The target is a DinB family protein from Paludibaculum.

Target sequence: MTAKNTEKQAIAVILTNRLAESGEKLAALAREYPEGKFETVPAAGTRTFGDVLRHVAFWNLYLAETVRGKKADGSANELPKSQYGTKTLAIRGLTESTSDAVAALRDLNGGLDAEKAAQAQGIVEHICEHYGQLAVYARLAGVVPPASRS

Starting minibinder: SDNDRAVAALRRALREVRDRHRASGDDSEAGRERFLDAVFRAKDDVLQAAFKAGTLNSRLVRRASAAVDRFAEEQGLGDLMSQ

Predicted complex (target, then binder):
């Protein structure tokens, strides 16, 4: 085991942990959000809560394919509402896509190169950006995010 | 193997979810949706435990997904699996 291989393993562990933790945190928030508001536009020009989850889930799957060395296609930008159109299905899309991306990173067994590391970091940032958006949605709906409770 | 133990844990969790649903007696659409949600949550919980234990891999994810899909179909939840 070389020093460079040990550093690659540490980076992979950090990014994989952050991805798993960020996904869990968002799923916990989503479970608390009212079903009746899941597909309601909260402000003109914004995504619904459900659309944000489908969007996040799409890019988690994009990462999983990219990490596995496949040519991923970003044009759809969101999971299809025809398959993930309820609160239950949108949350399933989020949790399954998170698990898939985490597993893809784990399969590399520390062989995460700089390009894939940058892509993984970008997806962690993406989850966190939308978590912040949805935490505001939740508070406007009278829900304190689970991760913010004392 | 670690994957075998995780799938066995998933199957136990799914039986518990089924038993709770049956005990509720709530076969309304809302009750069936809560049942399906609990099924998906059982899978998520098992995979999170495997992640924390350092044993998560793509093969386990595929096996867990297949087990949940088969279970949901057997319980008559197929109509709720797509929208």
């Amino acid at each position: 085991m070389t020093a460079k291989n040990t550093e690659k393993q540490a980076i992979a562990v950090i990014l994989t942990n952050r991805l798993a933790e960020s996904g869990e945190k968002l799923a916990a928030l989503a479970r608390e959000y009212p079903e009746g508001k899941f597909e309601t536009v909260p402000a003109a020009g914004t995504r619904t809560f459900g659309d944000v989850l489908r969007h996040v889930a799409f890019w988690n799957l994009y990462l999983a394919e990219t990490v596995r060395g496949k040519k991923a296609d970003g044009s759809a930008n969101e999971l299809p509402k025809s398959q993930y159109g309820t609160k239950t299905l949108a949350i399933r899309g989020l949790t399954e896509s998170t698990s898939d991306a985490v597993a893809a990173l784990r399969d590399l067994n520390g062989g995460l190169d700089a390009e894939k590391a940058a892509q993984a970091q970008g997806i962690v940032e993406h989850i966190c950006e939308h978590y912040g958006q949805l935490a505001v949605y939740a508070r406007l709906a009278g829900v304190v995010p689970p991760a913010s409770r004392s | 193997s670690d994957n075998d133990r995780a799938v066995a844990a998933l199957r136990r969790a799914l039986r518990e979810v089924r038993d709770r649903h049956r005990a509720s007696g709530d076969d309304s659409e809302a009750g069936r949706e809560r049942f399906l949600d609990a099924v998906f949550r059982a899978k998520d919980d098992v995979l999170q435990a495997a992640f924390k234990a350092g044993t998560l891999n793509s093969r386990l994810v595929r096996r867990a997904s297949a087990a949940v899909d088969r279970f949901a179909e057997e319980q008559g939840l197929g109509d709720l699996m797509s929208q």

No experimental data stand behind the structures or binding outcomes described here; all are computed predictions.

## Variant 1: L56N

With L56N, predicted binding goes down sharply from that of the starting design, which remains the reference. In a binder loop, L56 rests against the target's V102 and A103. Asparagine leaves them to hydrogen-bond with the target's R106, which apparently cannot make up for uncovering a nonpolar patch.

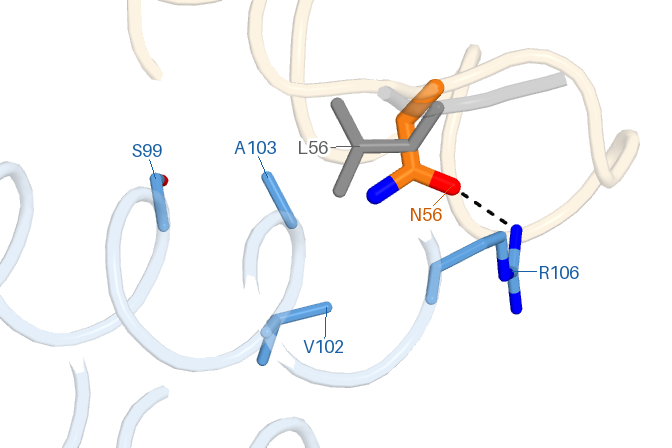
L56N beside target residues S99, V102, A103 and R106, with the old side chain gray, the new one orange and the target's residues blue. These views use one predicted model apiece and draw its polar contacts as dashes; the discussion ignores those that don't recur across predictions.

## Variant 2: K52M

K52M probably impairs binding and is set aside. Neither lysine nor methionine at this helix 2 position keeps a steady hold on the target. The binder's D44 even gains a hydrogen bond to the target's T95, so the contacts leave the decline unexplained.

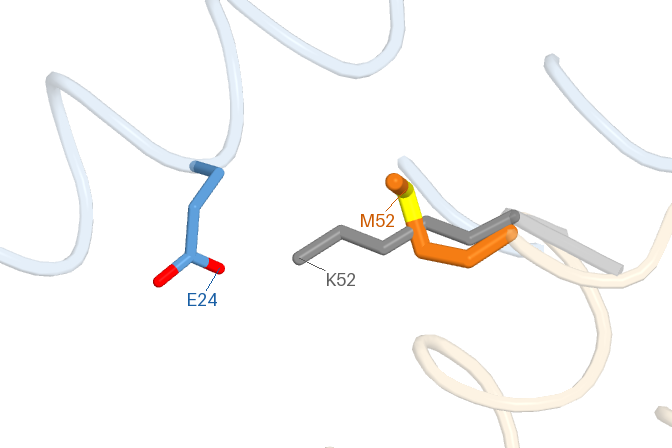
K52M with target residue E24.

## Variant 3: F40A

The predicted change in binding for F40A is a large decrease. On binder helix 2, F40 lies across the target's T88, L89 and R92. With alanine, the complex has no reliably modelled arrangement, suggesting that the ring is an anchor a methyl group cannot replace.

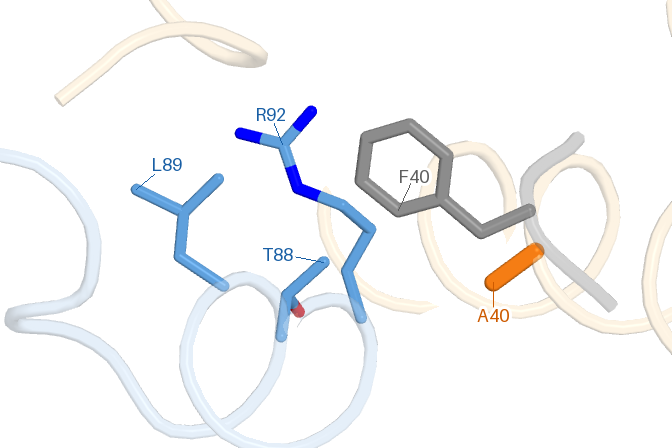
F40A laid onto the earlier design's pose, with target residues T88, L89 and R92.

## Variant 4: F51K

Within the binder, F51K greatly lowers predicted affinity for the target. F51, further along helix 2, contacts the target's T16, N17, A20, V102 and R106, and its backbone hydrogen-bonds to R106. The lysine variant cannot be placed with confidence. A positive charge may be unwelcome in a partly nonpolar site bordered by arginine.

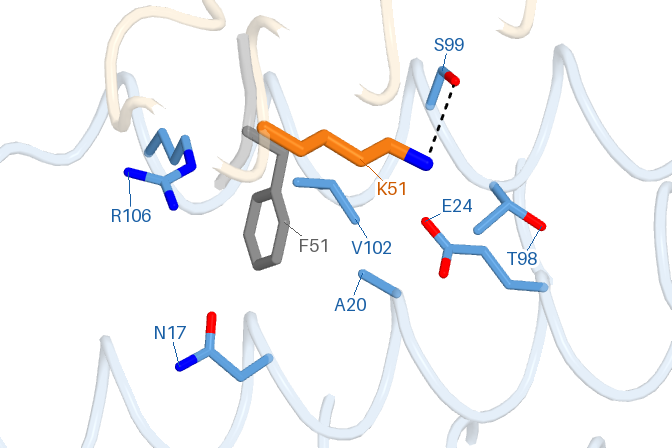
F51K among target residues N17, A20, E24, V102 and R106.

## Variant 5: F40W

Once F40W is in the sequence, affinity is expected to be much lower. Tryptophan touches the target's T88, L89 and R92 just as phenylalanine does, and the binder's D44 adds a hydrogen bond to the target's T95. These contacts do not explain the loss, though the larger ring may fit less well.

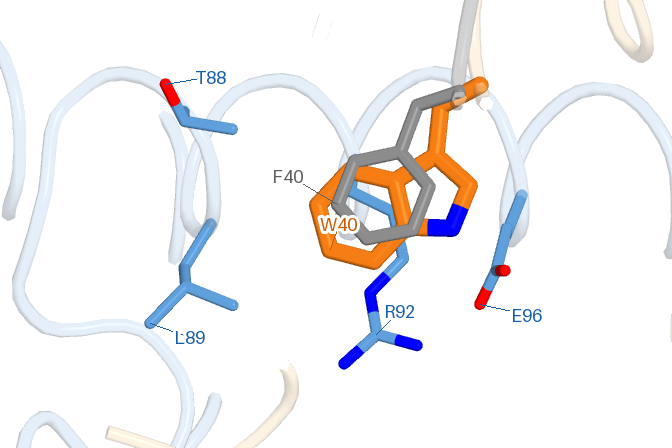
F40W with target residues T88, L89, R92 and E96.

## Variant 6: K43V

The predicted effect of K43V on binding is strongly negative. From binder helix 2, K43 leans on the target's E96 and forms a salt bridge with it. Valine leaves the binding arrangement uncertain, plausibly because a short, nonpolar side chain offers nothing to this charged surface.

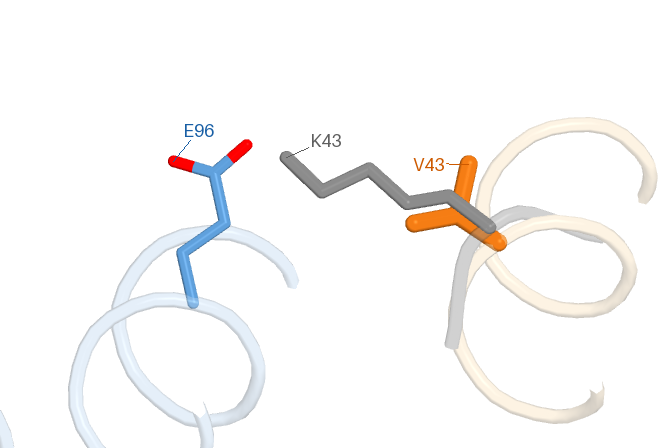
K43V laid onto the earlier design's pose, with target residue E96.

## Variant 7: S65K

With S65K, predicted binding goes up, and this variant becomes the reference. S65, on binder helix 3, has no lasting target contact, whereas lysine reaches the target's E96, albeit near the similarly charged R92. Elsewhere, binder V61 settles against target S99, binder D44 hydrogen-bonds to target T95, and binder K43 also comes near R92. The added contact seems to outweigh the crowding of positive charges.

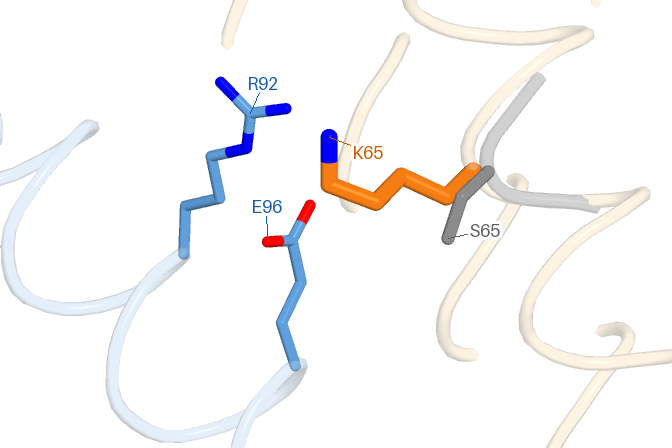
S65K with target residues R92 and E96.

## Variant 8: F40V

F40V probably impairs binding severely relative to the S65K reference. Valine still touches the target's R92 but loses T88 and L89. Nonpolar character alone appears insufficient when the side chain cannot span the patch.

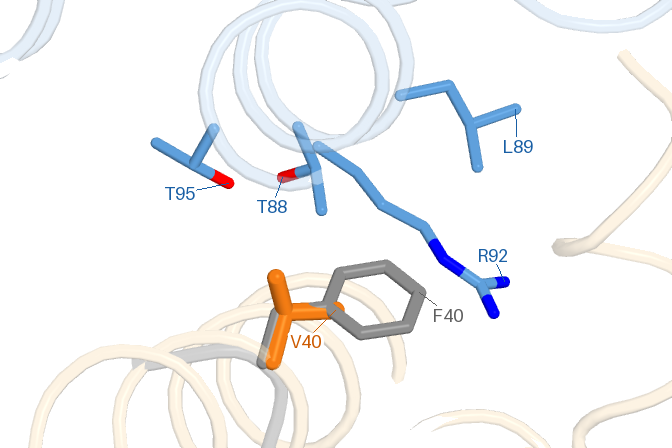
F40V with target residues T88, L89, R92 and T95.

## Variant 9: K65R

For K65R, the computed change in binding is a steep decrease. Arginine forms a salt bridge with the target's E96, where lysine simply rests against it, and stays close to R92. Binder F51 gains contact with target T16, but F40 loses target L89 and D44 loses its hydrogen bond to target T95. The bulkier charged group may unsettle helix 2.

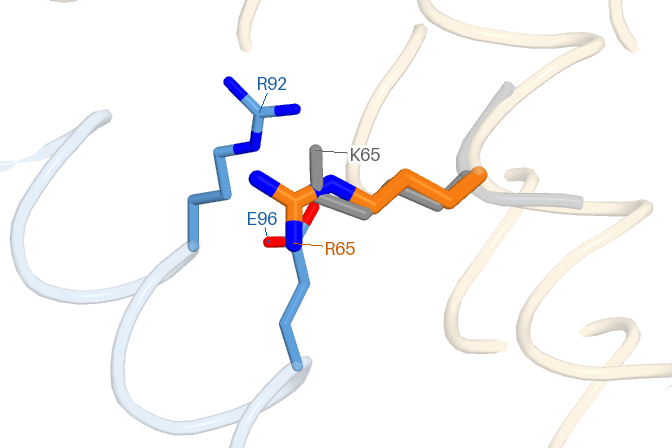
K65R with target residues R92 and E96.

## Variant 10: D69K

The D69K mutation greatly decreases the binder's predicted affinity. In the reference, D69 on helix 3 forms a salt bridge with the target's R92. Lysine makes no stable target contact, and the binder's K43 and K65 no longer sit near R92. Reversing the charge likely removes an attraction that holds this region together.

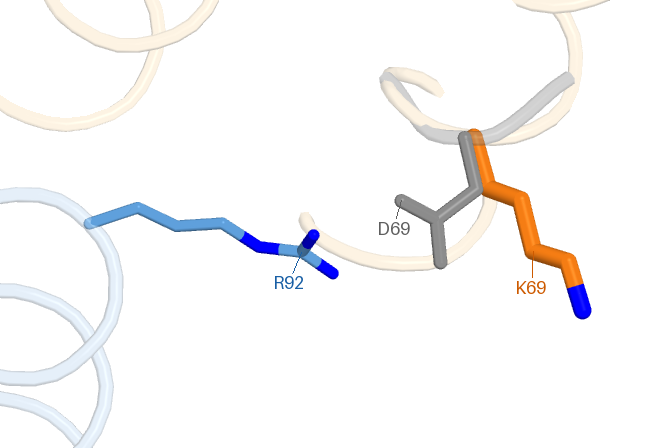
D69K with target residue R92.

## Variant 11: K43E

With K43E in the sequence, affinity is expected to be higher, and S65K/K43E becomes the reference. Glutamate gives up the salt bridge with the target's E96 for one with R92, while still touching the now like-charged E96. Binder L47 and V61 gain contact with target S99 and D100, respectively, although binder D44 loses its bond to target T95 and approaches the acidic E24.

Either charge can thus find a partner from position 43, as valine cannot. With K65 already beside E96, an acid plausibly balances the cluster better, though K43E is tested only in that background.

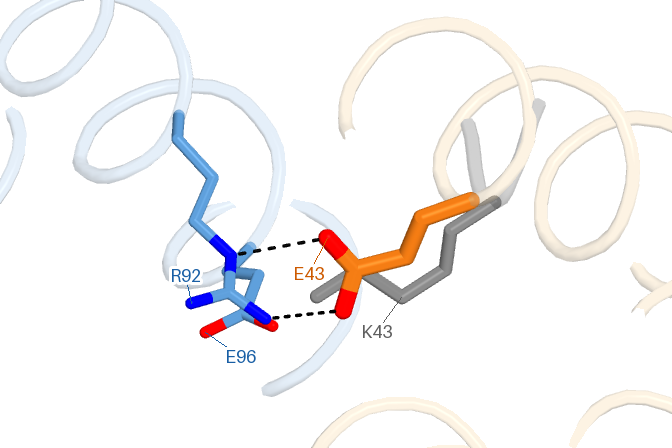
K43E with target residues R92 and E96.

## Variant 12: N57F

The modelled effect of N57F on binding is roughly neutral, so the reference stands. The binder's loop residue N57 only grazes the target's A103 and D107. Phenylalanine lies against the target's R106, but the backbone of binder F51 loses its hydrogen bond to that residue. The gain and loss may cancel.

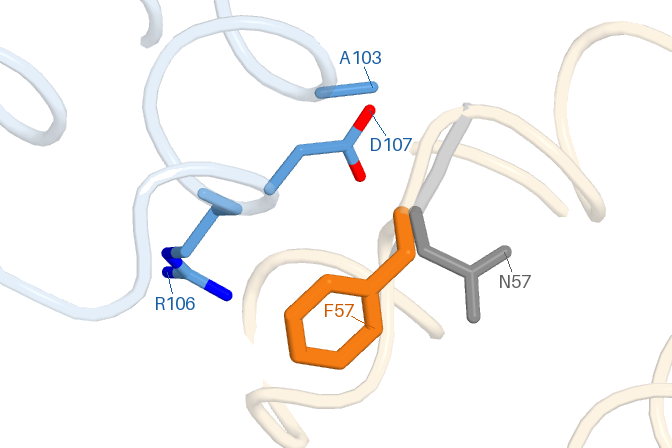
N57F with target residues A103, R106 and D107.

## Variant 13: D69P

With D69P, predicted binding falls a long way. Proline merely brushes the target's R92, so the salt bridge disappears. The binder's E43 also loses contact with the target's E96, and K65 loses the salt bridge it makes to E96 in the current reference. Proline may distort helix 3 in addition to removing the charge.

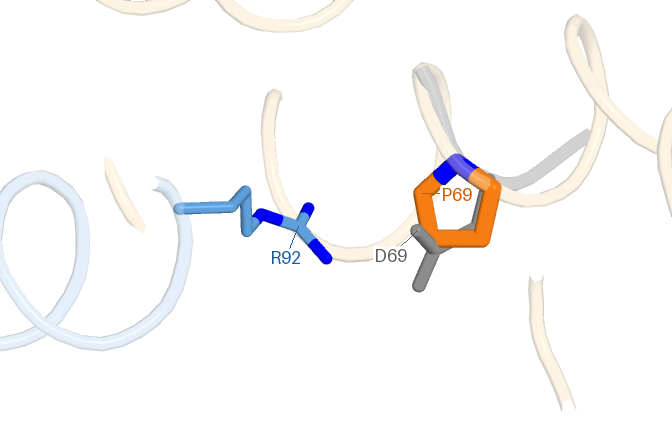
D69P with target residue R92.

## Variant 14: F51Q

F51Q probably makes little difference to binding and is not carried forward. Glutamine keeps contact with the target's A20 and hydrogen-bonds to N17, but lets go of V102 and R106. The backbones of binder G54 and L56 now hydrogen-bond to R106. Polar contacts can apparently stand in for the ring, which suggests that lysine's difficulty here is its charge.

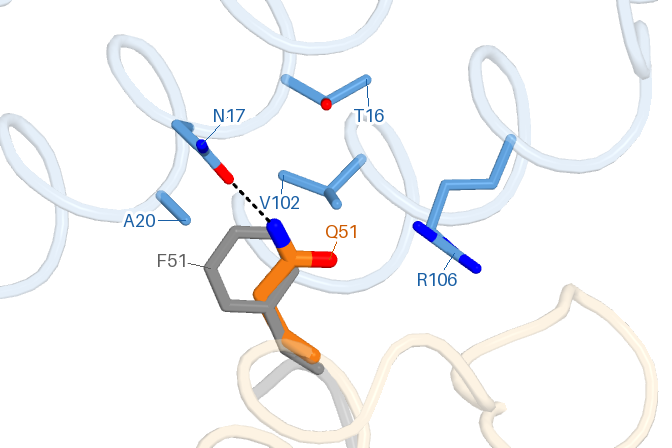
F51Q with target residues T16, N17, A20, V102 and R106.

## Variant 15: D69F

The binding change predicted for D69F is a large decrease. Phenylalanine finds no steady partner in place of the salt bridge to the target's R92. Binder E43 and L47 also lose their contacts with target E96 and S99, respectively. Lysine, proline and phenylalanine all fare poorly, pointing to the missing negative charge as the shared cause.

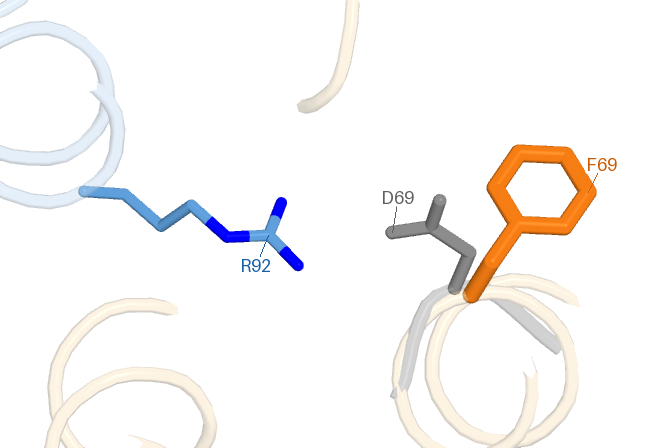
D69F with target residue R92.

## Variant 16: F40D

F40D substantially reduces the binder's predicted affinity for the target. Aspartate touches the target's R92 without forming a salt bridge and leaves T88 and L89. Hydrogen bonds from binder E33 to target T88 and from the binder's Q83 backbone to target S82 vanish, as does the salt bridge between binder K65 and target E96. Together, the mutations at position 40 suggest a site suited to phenylalanine's size and shape.

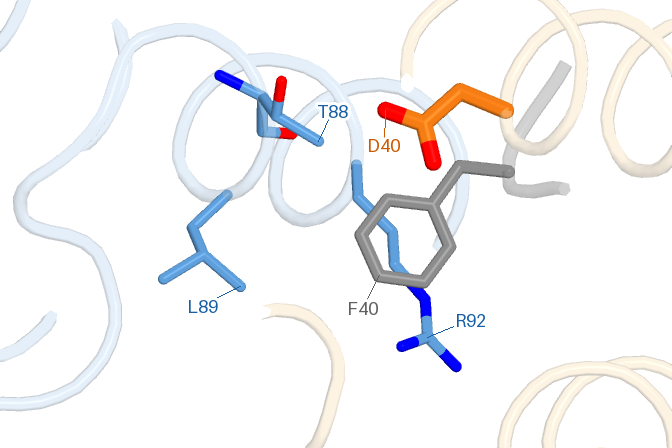
F40D with target residues T88, L89 and R92.

## Variant 17: L36Y

Once L36Y is introduced, expected affinity is lower. Both side chains reach the target's T88 from binder helix 2, but with tyrosine the binder's terminal Q83 loses its backbone hydrogen bond to the target's S82. The larger ring may disturb this edge of the interface.

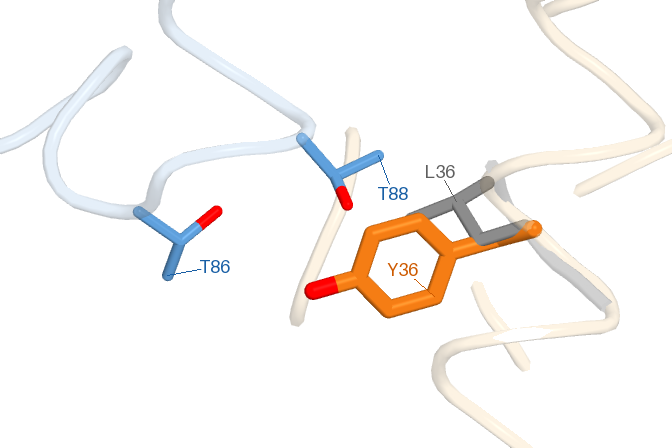
L36Y with target residues T86 and T88.

## Variant 18: Q83A

The predicted effect of Q83A on binding is about neutral, and the reference is unchanged. The binder's last residue exchanges contacts with the target's T86 and L89 for one with G85, while keeping its backbone hydrogen bond to the target's S82. The glutamine side chain therefore seems dispensable.

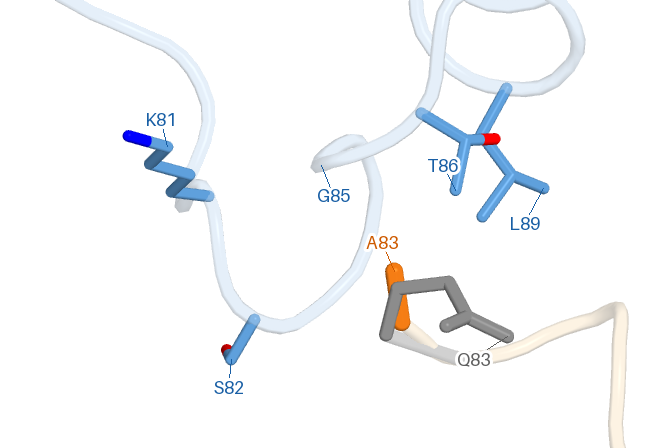
Q83A with target residues K81, S82, G85, T86 and L89.

## Variant 19: L47K

With L47K, predicted binding goes down. L47, on binder helix 2, sits against the target's S99, and lysine keeps that contact and adds a hydrogen bond. However, binder E43 and V61 come away from target E96 and D100, respectively. Leucine may support the neighbouring contacts better than a flexible, charged side chain does.

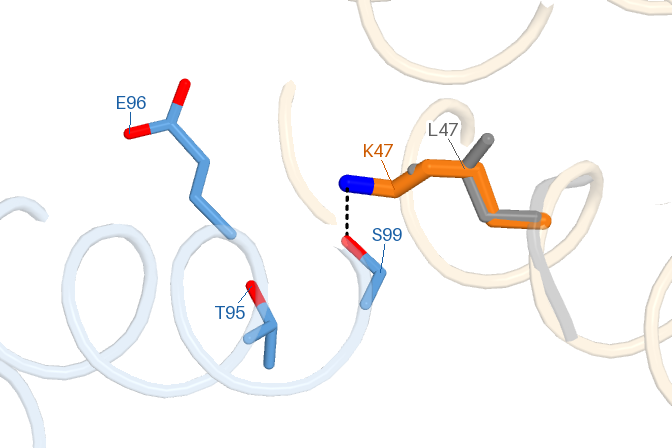
L47K with target residues T95, E96 and S99.

## What the target wants

The best design overall is S65K/K43E, predicted to bind far better than the start and modelled with a confident interface.

Final sequence: SDNDRAVAALRRALREVRDRHRASGDDSEAGRERFLDAVFRAEDDVLQAAFKAGTLNSRLVRRAKAAVDRFAEEQGLGDLMSQ

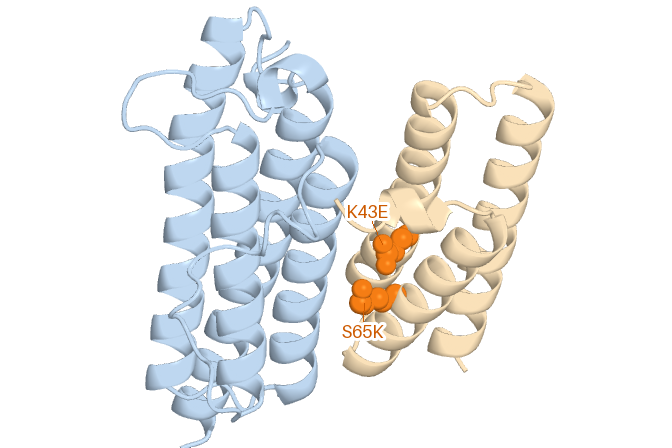
The whole final complex, with the target pale blue, the binder pale orange and the side chains that differ from the start as orange spheres.

The predictions favor nonpolar anchors on either side of a charged centre. Binder position 40 prefers phenylalanine over the target's T88, L89 and R92, and position 56 prefers leucine against V102 and A103. Between them, the target's R92 and E96 are best served by binder E43 and D69 pairing with the arginine and K65 pairing with the glutamate. Leucine is favored at binder positions 36 and 47, and lysine at 52 for reasons the contacts do not reveal.

Binder position 51 accepts phenylalanine or glutamine, and positions 57 and 83 tolerate the mutations tried. Binder D44, Q48 and S58 make polar contacts with the target's R31, E24 and R68/D107, respectively, but their importance is untested.

The predictions argue against smaller, larger or acidic replacements for the binder's F40, removing the acid at 69, valine at 43, asparagine at 56, arginine at 65, tyrosine at 36, and lysine at 47 or 51. They also discourage pursuing a new hydrogen bond or salt bridge at the expense of existing packing, a trade that accompanies the predicted losses for L56N, K65R and L47K.